The target is an archaeal cysteine hydrolase of the isochorismatase family.

Target sequence: MNLEPDTTAVVVVDMQNGFCHPEGALYAPGSEAVIEPIAELLERAQAAGVAIVYTRDVHPPEQFEDTHYYDEFERWGEHVVEGTWGAEIVDELPAEEADLIVEKHTYNAFYETELEGWLSARGITDLVFCGTLANVCVLHTGGSAGLRDFRPVLVEDCIGHIEEDHREYALEHADWLFGEVVESDDLEFASTRRRDDPASSG

Starting binder sequence: SNLTPEEEEAALIERNRVLGAEYRRIEAEKPDADDPEAAQRRLRELNRRIRATNQRQAYVFKQM

The predicted pose of the binder on its target:
Amino acid sequence: MNLEPDTTAVVVVDMQNGFCHPEGALYAPGSEAVIEPIAELLERAQAAGVAIVYTRDVHPPEQFEDTHYYDEFERWGEHVVEGTWGAEIVDELPAEEADLIVEKHTYNAFYETELEGWLSARGITDLVFCGTLANVCVLHTGGSAGLRDFRPVLVEDCIGHIEEDHREYALEHADWLFGEVVESDDLEFASTRRRDDPASSG
Amino acid sequence: SNLTPEEEEAALIERNRVLGAEYRRIEAEKPDADDPEAAQRRLRELNRRIRATNQRQAYVFKQM
């Protein structure tokens, strides 16, 4: 699969210390395992001039003190609290070189964020998803992208999980309904808009 | 145990590094043709142990 660099963005979902490292409150080795493949994908995408977007799931300390129903800290325990090491993107990824870092408070990076407007203003039509977790933030954000007429491309070897069967379901669901599932080795970011036809050089 | 909270935290982090490395090694193995679900059973057990370690880390951190 080839994607035009000028109309493509890579979206790195929630690759944060709290999920990816043994010191993290929600450490998952299936999320840790995709750090290196994501770093390699980002190197290729950056070399081709593809836009790089990161998302961060961030909770202010008081976010759930007065909720009626929704309490992510009750469900998962305290995690990715604003200002903590757990909320930071892993040092192994070059987040300081990002074109955008989106902070979100839900599983959907489009919900009440600048993401859609930022992508549309740049003529981006194709979104390459990597990050964690396959069946949570990646699935919810990818599906939301499809509903907004972006083309979601999910990079299966760059998408993390807690349970492998949840990852398999999420990828199958995406492939069925809203996106395309590929391996990172099947992606190319070659520009085709400057193709010259040598047949008329007399 | 006579461990300080800092010493217990370090031990729990090391436990998660060992468990995480084992998880990634098993996940990279080829499925056993005679029992294709064997790796998944082992991975689910490792996830349970990692979850318990995460919960203990949160408790120990509150004591610091």
């Amino acid at each position: 699969m080839n994607l035009e660099p000028d109309t493509t963005a890579v979206v790195v979902v929630d690759m944060q210390n709290g999920f990816c490292h043994p010191e993290g409150a929600l450490y998952a080795p299936g999320s840790e395992a995709v750090i290196e493949p994501i770093a390699e994908l980002l190197e290729r995408a950056q070399a081709a001039g593809v836009a790089i977007v990161y998302t961060r799931d961030v909770h202010p300390p008081e976010q759930f003190e007065d909720t009626h129903y929704y309490d992510e800290f009750e469900r998962w325990g305290e995690h990715v609290v604003e200002g903590t090491w757990g909320a930071e993107i892993v040092d192994e990824l070059p987040a300081e070189e990002a074109d955008l870092i989106v902070e979100k408070h839900t599983y959907n990076a489009f919900y009440e964020t600048e993401l859609e407007g930022w992508l549309s203003a740049r003529g981006i039509t194709d979104l390459v998803f990597c990050g964690t977790l396959a069946n949570v933030c990646v699935l919810h954000t990818g599906g939301s992208a499809g509903l907004r007429d972006f083309r979601p491309v999910l990079v299966e070897d760059c998408i993390g999980h807690i349970e492998e069967d949840h990852r398999e379901y999420a990828l199958e669901h995406a492939d069925w309904l809203f996106g395309e599932v590929v391996e990172s080795d099947d992606l190319e970011f070659a520009s085709t808009r400057r193709r010259d036809d040598p047949a008329s050089s007399g | 145990s006579n461990l300080t909270p800092e010493e217990e935290e370090a031990a729990l982090i090391e436990r998660n590094r060992v468990l995480g490395a084992e998880y990634r090694r098993i996940e990279a193995e080829k499925p056993d043709a005679d029992d294709p679900e064997a790796a998944q059973r082992r991975l689910r057990e490792l996830n349970r142990r990692i979850r318990a370690t995460n919960q203990r880390q949160a408790y120990v951190f509150k004591q610091m």

All structures and binding effects described here are computed predictions, not experimental measurements.

The first mutant is N47Y, and its affinity for the target is estimated to be lower than that of the starting binder. In the binder's second helix, N47 rests against target I162 and E163, hydrogen bonding to the backbone of the former and also to the latter. Asparagine suits such a loop because its short amide can both donate and accept hydrogen bonds. Tyrosine may be too long to do the same job, although the mutant cannot be placed reliably enough to tell. The starting binder remains the template, meaning the best design so far, on which the next edit is made.

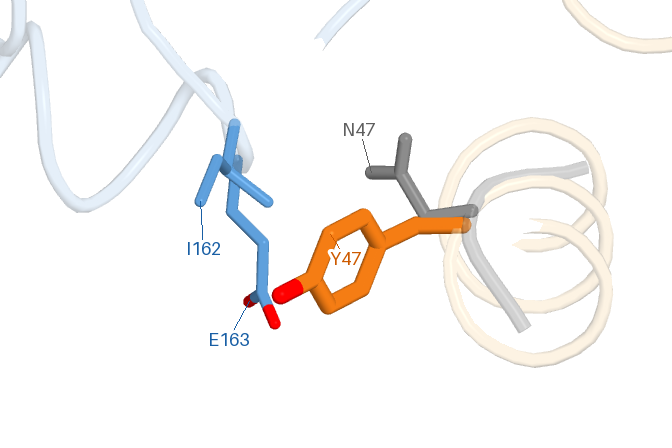
N47Y beside target I162 and E163, with the old side chain in gray, the new one in orange and target residues in blue. Each close-up shows one of several predicted models, with close polar atoms joined by dashes; the text goes by what most predictions agree on, which may be fewer bonds.

Against the template, R17Y is predicted to give a poorer binder. R17, in the binder's first helix, lies against target P22 and forms a salt bridge with target E23. Tyrosine could in principle cover a proline, but it has no positive charge to offer a glutamate. The modelled complex is too uncertain to confirm that explanation, and R17 stays.

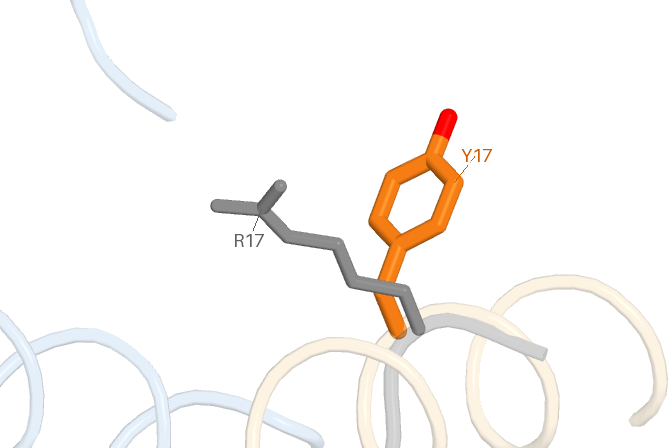
R17Y, with the old binder laid onto the new pose and no target residue near enough to draw.

With Y23W, predicted affinity is greatly improved over the template. The tyrosine, in the binder's first helix, touches target P29 and hydrogen bonds to target H161 and the backbone of I162. Tryptophan gives up those bonds and instead lies across target P29, G30 and H161, while binder E27 also loses its hydrogen bond to H161. The likely lesson is that a broad, flat ring is worth more here than the polar contacts it displaces: proline offers a nonpolar face, and glycine lets a ring approach the backbone closely. Y23W is carried forward into the template.

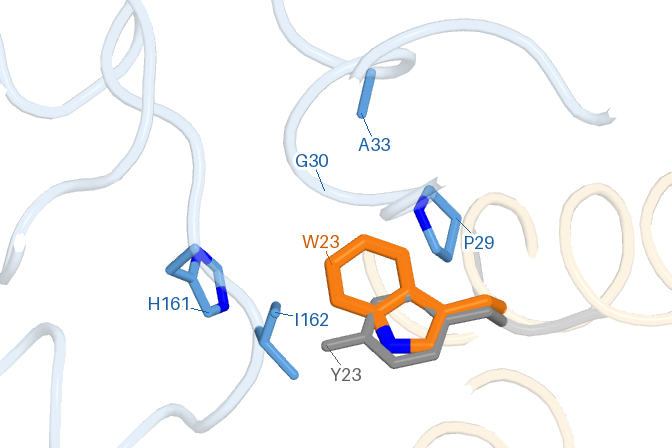
Y23W among target P29, G30, A33, H161 and I162.

N47H is expected to leave the binder's hold on the target much looser than that of the new template. The edit removes the amide that hydrogen bonds to target E163 and the backbone of I162. Histidine is polar too, but its ring presents donors and acceptors at different distances and angles, which may suit this loop less well. No dependable arrangement of the complex emerges to show what it does, and the edit is dropped.

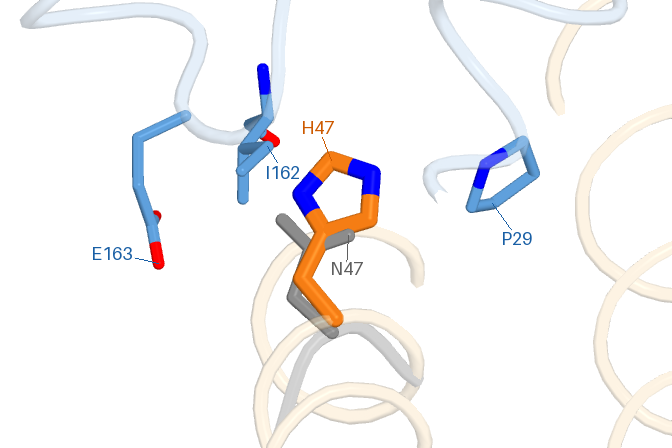
N47H with target P29, I162 and E163.

E9L+E27D probably improves binding, according to the prediction. Both positions are in the binder's first helix, and position 9 makes no lasting contact with the target as either glutamate or leucine. Binder E27 sits near target E164, a charge of the same sign, whereas the shorter D27 only grazes target H161. Relief of that repulsion is a plausible explanation, but the edits arrive together and neither can be given the credit. Both join Y23W in the template.

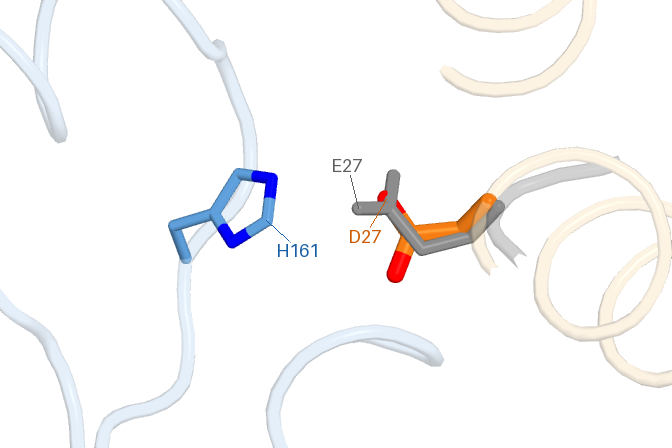
The E27D edit beside target H161.

Adding Q40K should leave predicted binding about the same. Q40, in the binder's second helix, leans on target E164. Lysine keeps that contact and adds salt bridges to target D165 and E168. Elsewhere, binder R17 gains a salt bridge to target E23, which it lacks in the current template, and binder I13 loses touch with target P22. Exposed salt bridges often yield little because water already accommodates the separate charges well, which may be the case here. The template keeps Q40.

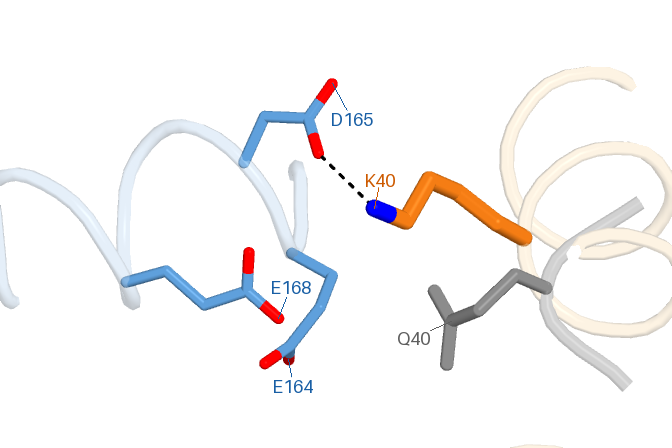
Q40K with target E164, D165 and E168.

The affinity of the N47H+N54A mutant is estimated to be close to that of the template. H47 still touches target I162 but makes none of the asparagine's hydrogen bonds. Farther along the binder's second helix, N54 lies against target Y27 and hydrogen bonds to its backbone, while A54 merely brushes target G24 and A25. Other contacts rearrange: binder W23 reaches target I162, binder D27 hydrogen bonds to target H161, binder K30 replaces Q40 against target E164, and binder I13 leaves target P22.

This is surprising, since N47H alone fares so badly on the earlier template. The small alanine may let the helices settle differently, but the template has also acquired E9L+E27D, so the tolerance cannot be assigned to N54A. Neither N47H nor N54A is kept.

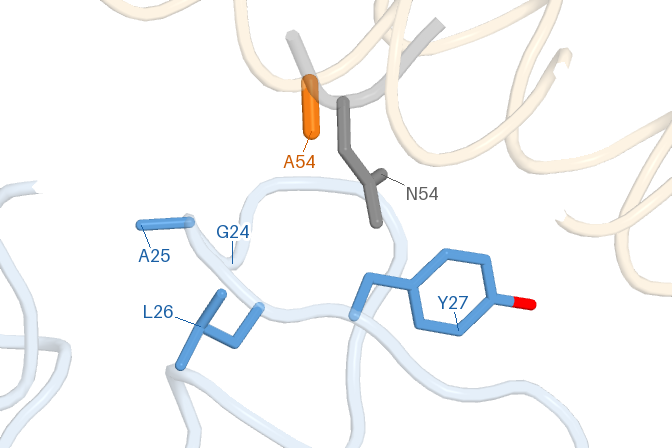
The N54A edit beside target G24, A25, L26 and Y27.

R24H+N54I is predicted to make a far poorer binder than the template. R24, in the binder's first helix, stretches over target P29, E32 and A33 and forms a salt bridge with E32. Histidine retains P29 and hydrogen bonds to target Y27 and E32, but the salt bridge is gone. Isoleucine at binder position 54 has no side-chain group to bond with the Y27 backbone, and it meets target L26 and W76 instead.

The whole binder shifts. Its I13 moves from target P22 to A25, its N16 loses target P22 and Y27, and its W23 and N47 pick up packing against target A33 and E163, respectively. Losing polar anchors on both helices may allow the slip, though the share due to each edit is unknown. The template is unchanged.

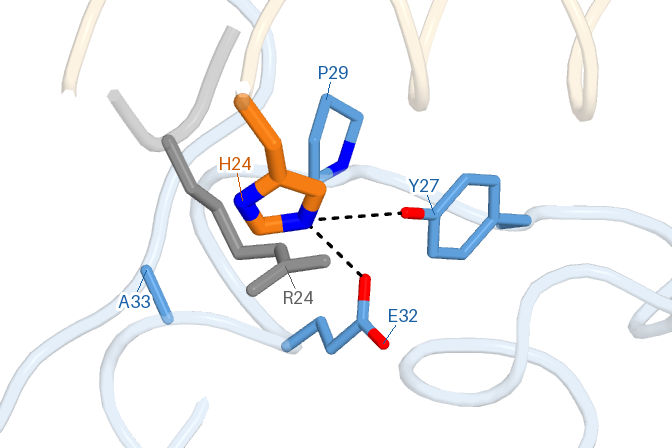
The R24H edit with target Y27, P29, E32 and A33.

For I13R+R24Y, computed affinity is diminished relative to the template. I13, in the binder's first helix, touches target P22 and E23, while arginine keeps only E23 and forms a salt bridge with it. Y24 covers target P29, E32 and A33 as R24 does, but exchanges the salt bridge for hydrogen bonds to E32 and the backbones of P29 and A33. Binder N16 gains a bond to the target's P22 backbone, binder Q57 engages target E23 and the G24 backbone, and binder R17 loses P22. These contacts do not obviously explain a decline. Both mutants that replace R24 fare worse, hinting that its charge matters, but neither isolates it. The pair is discarded.

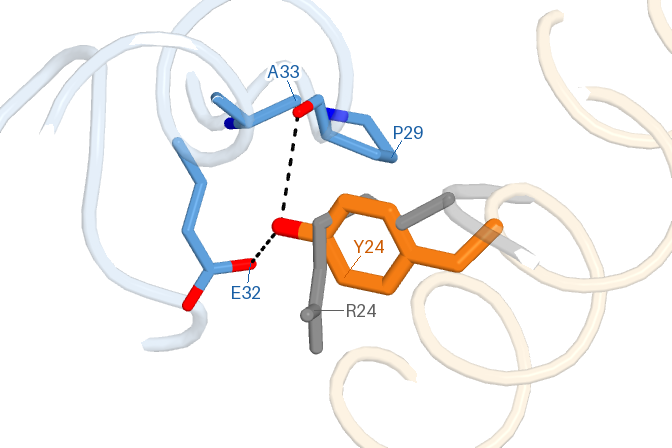
The R24Y edit against target P29, E32 and A33.

N16W+Q40H leaves the binder's modelled grip far looser than the template's. N16, in the binder's first helix, nestles against target P22 and Y27, and Q40 meets target E164 at the other end of the interface. The mutant has no trustworthy placement, so its contacts cannot be read. Tryptophan may be too bulky for the space that asparagine occupies, but the histidine could also contribute. Neither edit goes forward.

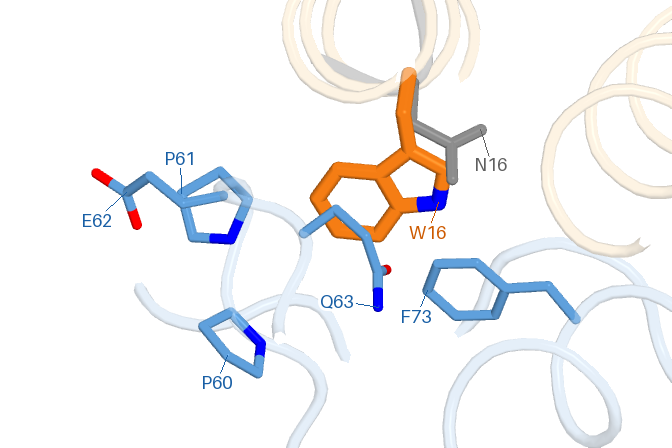
The N16W edit, with the old binder laid onto the new pose and target P60, P61, E62, Q63 and F73 drawn.

R17D probably impairs binding, and the predicted loss is large. Aspartate touches target P22 just as arginine does, and the only contact lost is between binder I13 and that same proline. So small a change in packing hardly accounts for the result. Charge is a likelier cause, since the edit puts an acid in the neighbourhood of target E23. Together with R17Y, this suggests that the position benefits from a positive side chain even when no salt bridge is apparent. R17 is retained.

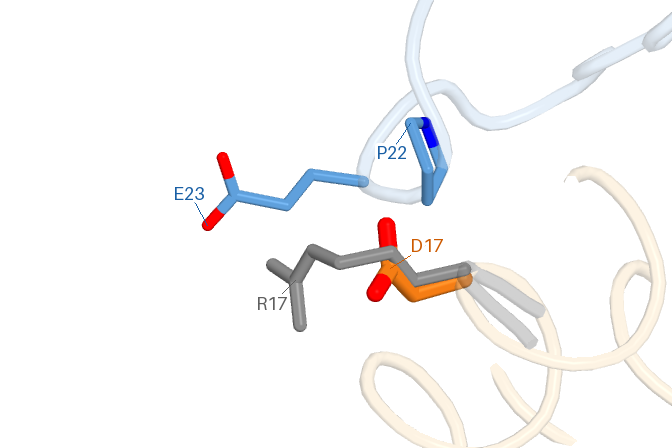
R17D beside target P22 and E23.

Adding I13L+Q57H should make little difference to computed binding. Leucine covers target P22 and E23 as isoleucine does. Q57, late in the binder's second helix, only skims target P22, E23 and G24, while histidine settles against E23. Binder N16 also gains a hydrogen bond to the P22 backbone. A conservative swap paired with a change at a lightly engaged position appears to be tolerated, and the template stays as it is.

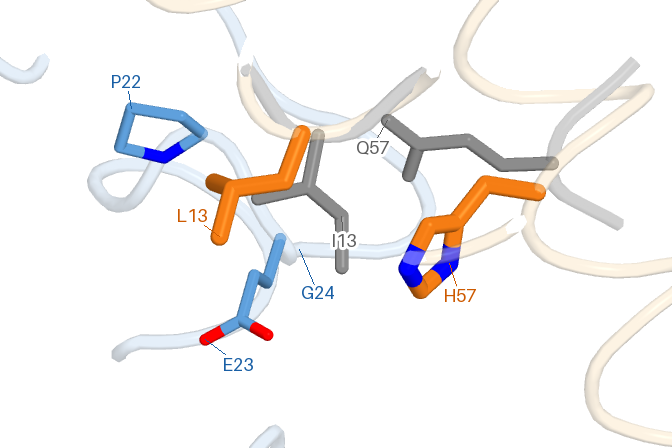
I13L+Q57H with target P22, E23 and G24.

The I13M mutant's affinity is estimated to be near the template's. Methionine also lies against target P22 and E23. Around it, binder N16 bonds to the P22 backbone and binder Q57 meets E23, while binder R17 and R24 lose their packing against target P22 and E32, respectively. These small exchanges may cancel, and position 13 seems to accept several nonpolar side chains of similar size. I13 remains in the template.

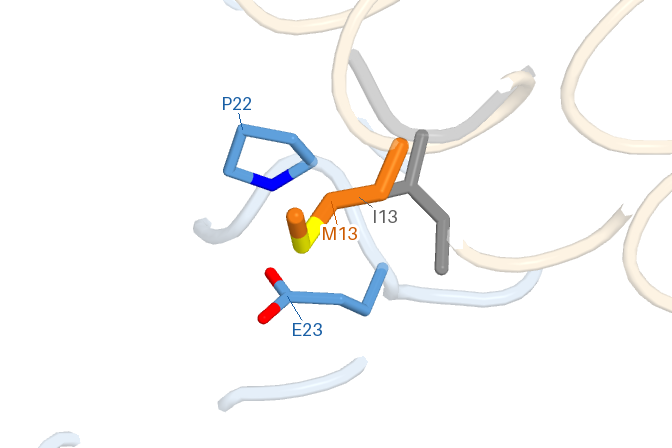
I13M against target P22 and E23.

Against the template, W23V is predicted to give a much poorer binder. Where tryptophan spans target P29, G30 and H161, valine reaches only P29. Binder R24 and Q40 also lose packing against target E32 and E164, respectively. A new hydrogen bond from binder N16 to the target's P22 backbone and a salt bridge from binder K62 to target E78 evidently do not compensate. With tryptophan ahead of both tyrosine and valine, the patch seems to reward a wide aromatic surface more than nonpolar character alone. W23 is kept.

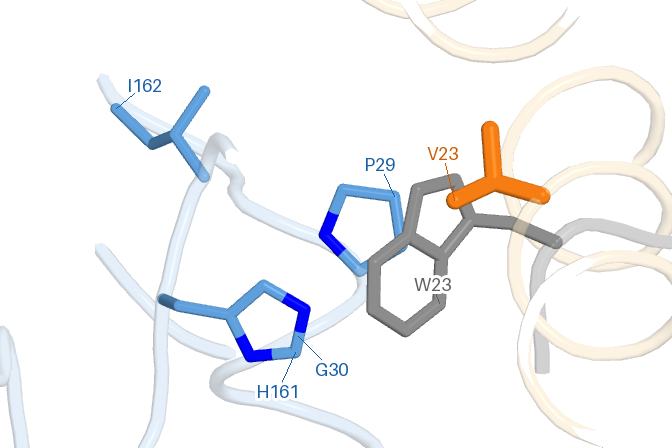
W23V with target P29, G30, H161 and I162.

With N47G, predicted affinity falls far below the template's. Glycine scarcely reaches target I162, and the hydrogen bonds to that residue's backbone and to target E163 disappear. Binder W23 and I50 gain contact with I162, and binder R17 pairs with target E23, without making up the loss. Glycine may also destabilize the helix through its flexible backbone. Larger and smaller replacements alike fare worse as single edits, which suggests that asparagine's length and bonding geometry both matter. The template keeps N47.

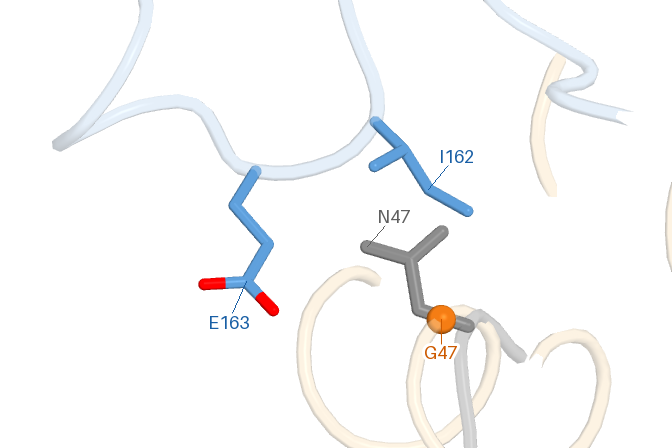
N47G beside target I162 and E163.

F61R is expected to leave the binder's hold on the target tighter than the template's. The phenylalanine, near the end of the binder's second helix, has no persistent partner on the target. Arginine reaches out to hydrogen bond with the backbone of target E23, and binder N16 gains a bond to the neighbouring P22 backbone. That N16 bond also appears in mutants that bring no improvement, so the arginine's own contact is the likelier explanation. A long, positive hydrogen-bond donor is well suited to a backbone carbonyl on an acidic residue. F61R is carried forward.

The best design overall is therefore E9L+Y23W+E27D+F61R. It is predicted to bind far better than the starting binder, and its interface is modelled with confidence.

Final binder sequence: SNLTPEEELAALIERNRVLGAEWRRIDAEKPDADDPEAAQRRLRELNRRIRATNQRQAYVRKQM

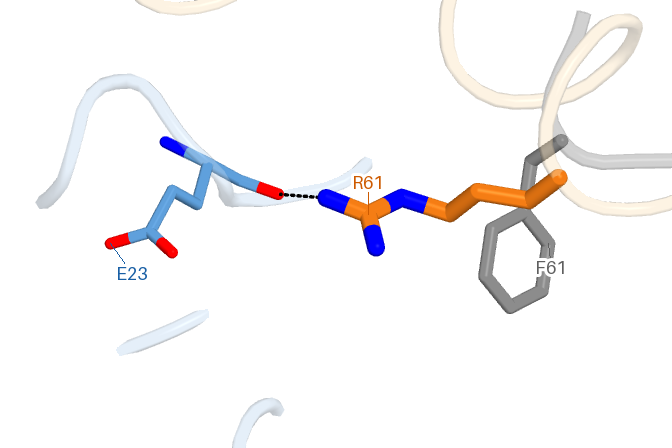
F61R beside target E23.



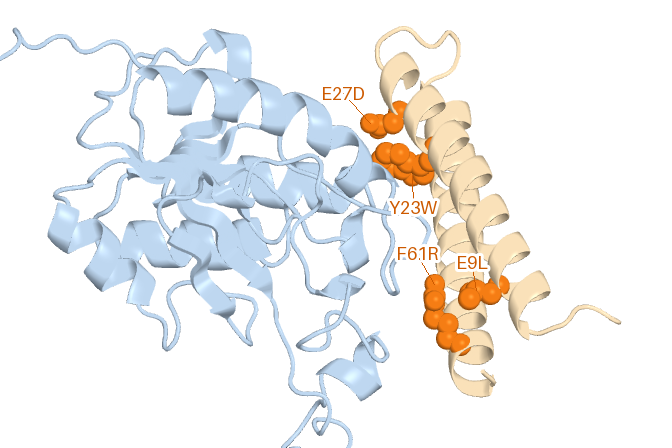
The whole final complex, with the target in pale blue, the binder in pale orange and the side chains that differ from the start as orange spheres.

For this target, the predictions favor a broad aromatic side chain at binder position 23, with tryptophan covering target P29, G30 and H161, and a compact amide at position 47, with asparagine bonding to the target's I162 and E163 loop. They also favor arginine at binder positions 17 and 61, near target E23, and less certainly at 24, opposite target E32. Binder N16, I50 and N54 pack around target Y27, and binder K30 pairs with target E164, although no single edit tests these positions. Aspartate at binder position 27 is favored over glutamate, at least in company with L9.

There is more latitude at binder position 13, where medium-sized nonpolar residues perform alike, and at 40, where extra salt bridges bring no predicted gain. The predictions argue against shrinking W23, placing an acid at 17 or replacing N47 on its own, and the paired edits suggest caution about adding bulk at 16 or removing the charge at 24.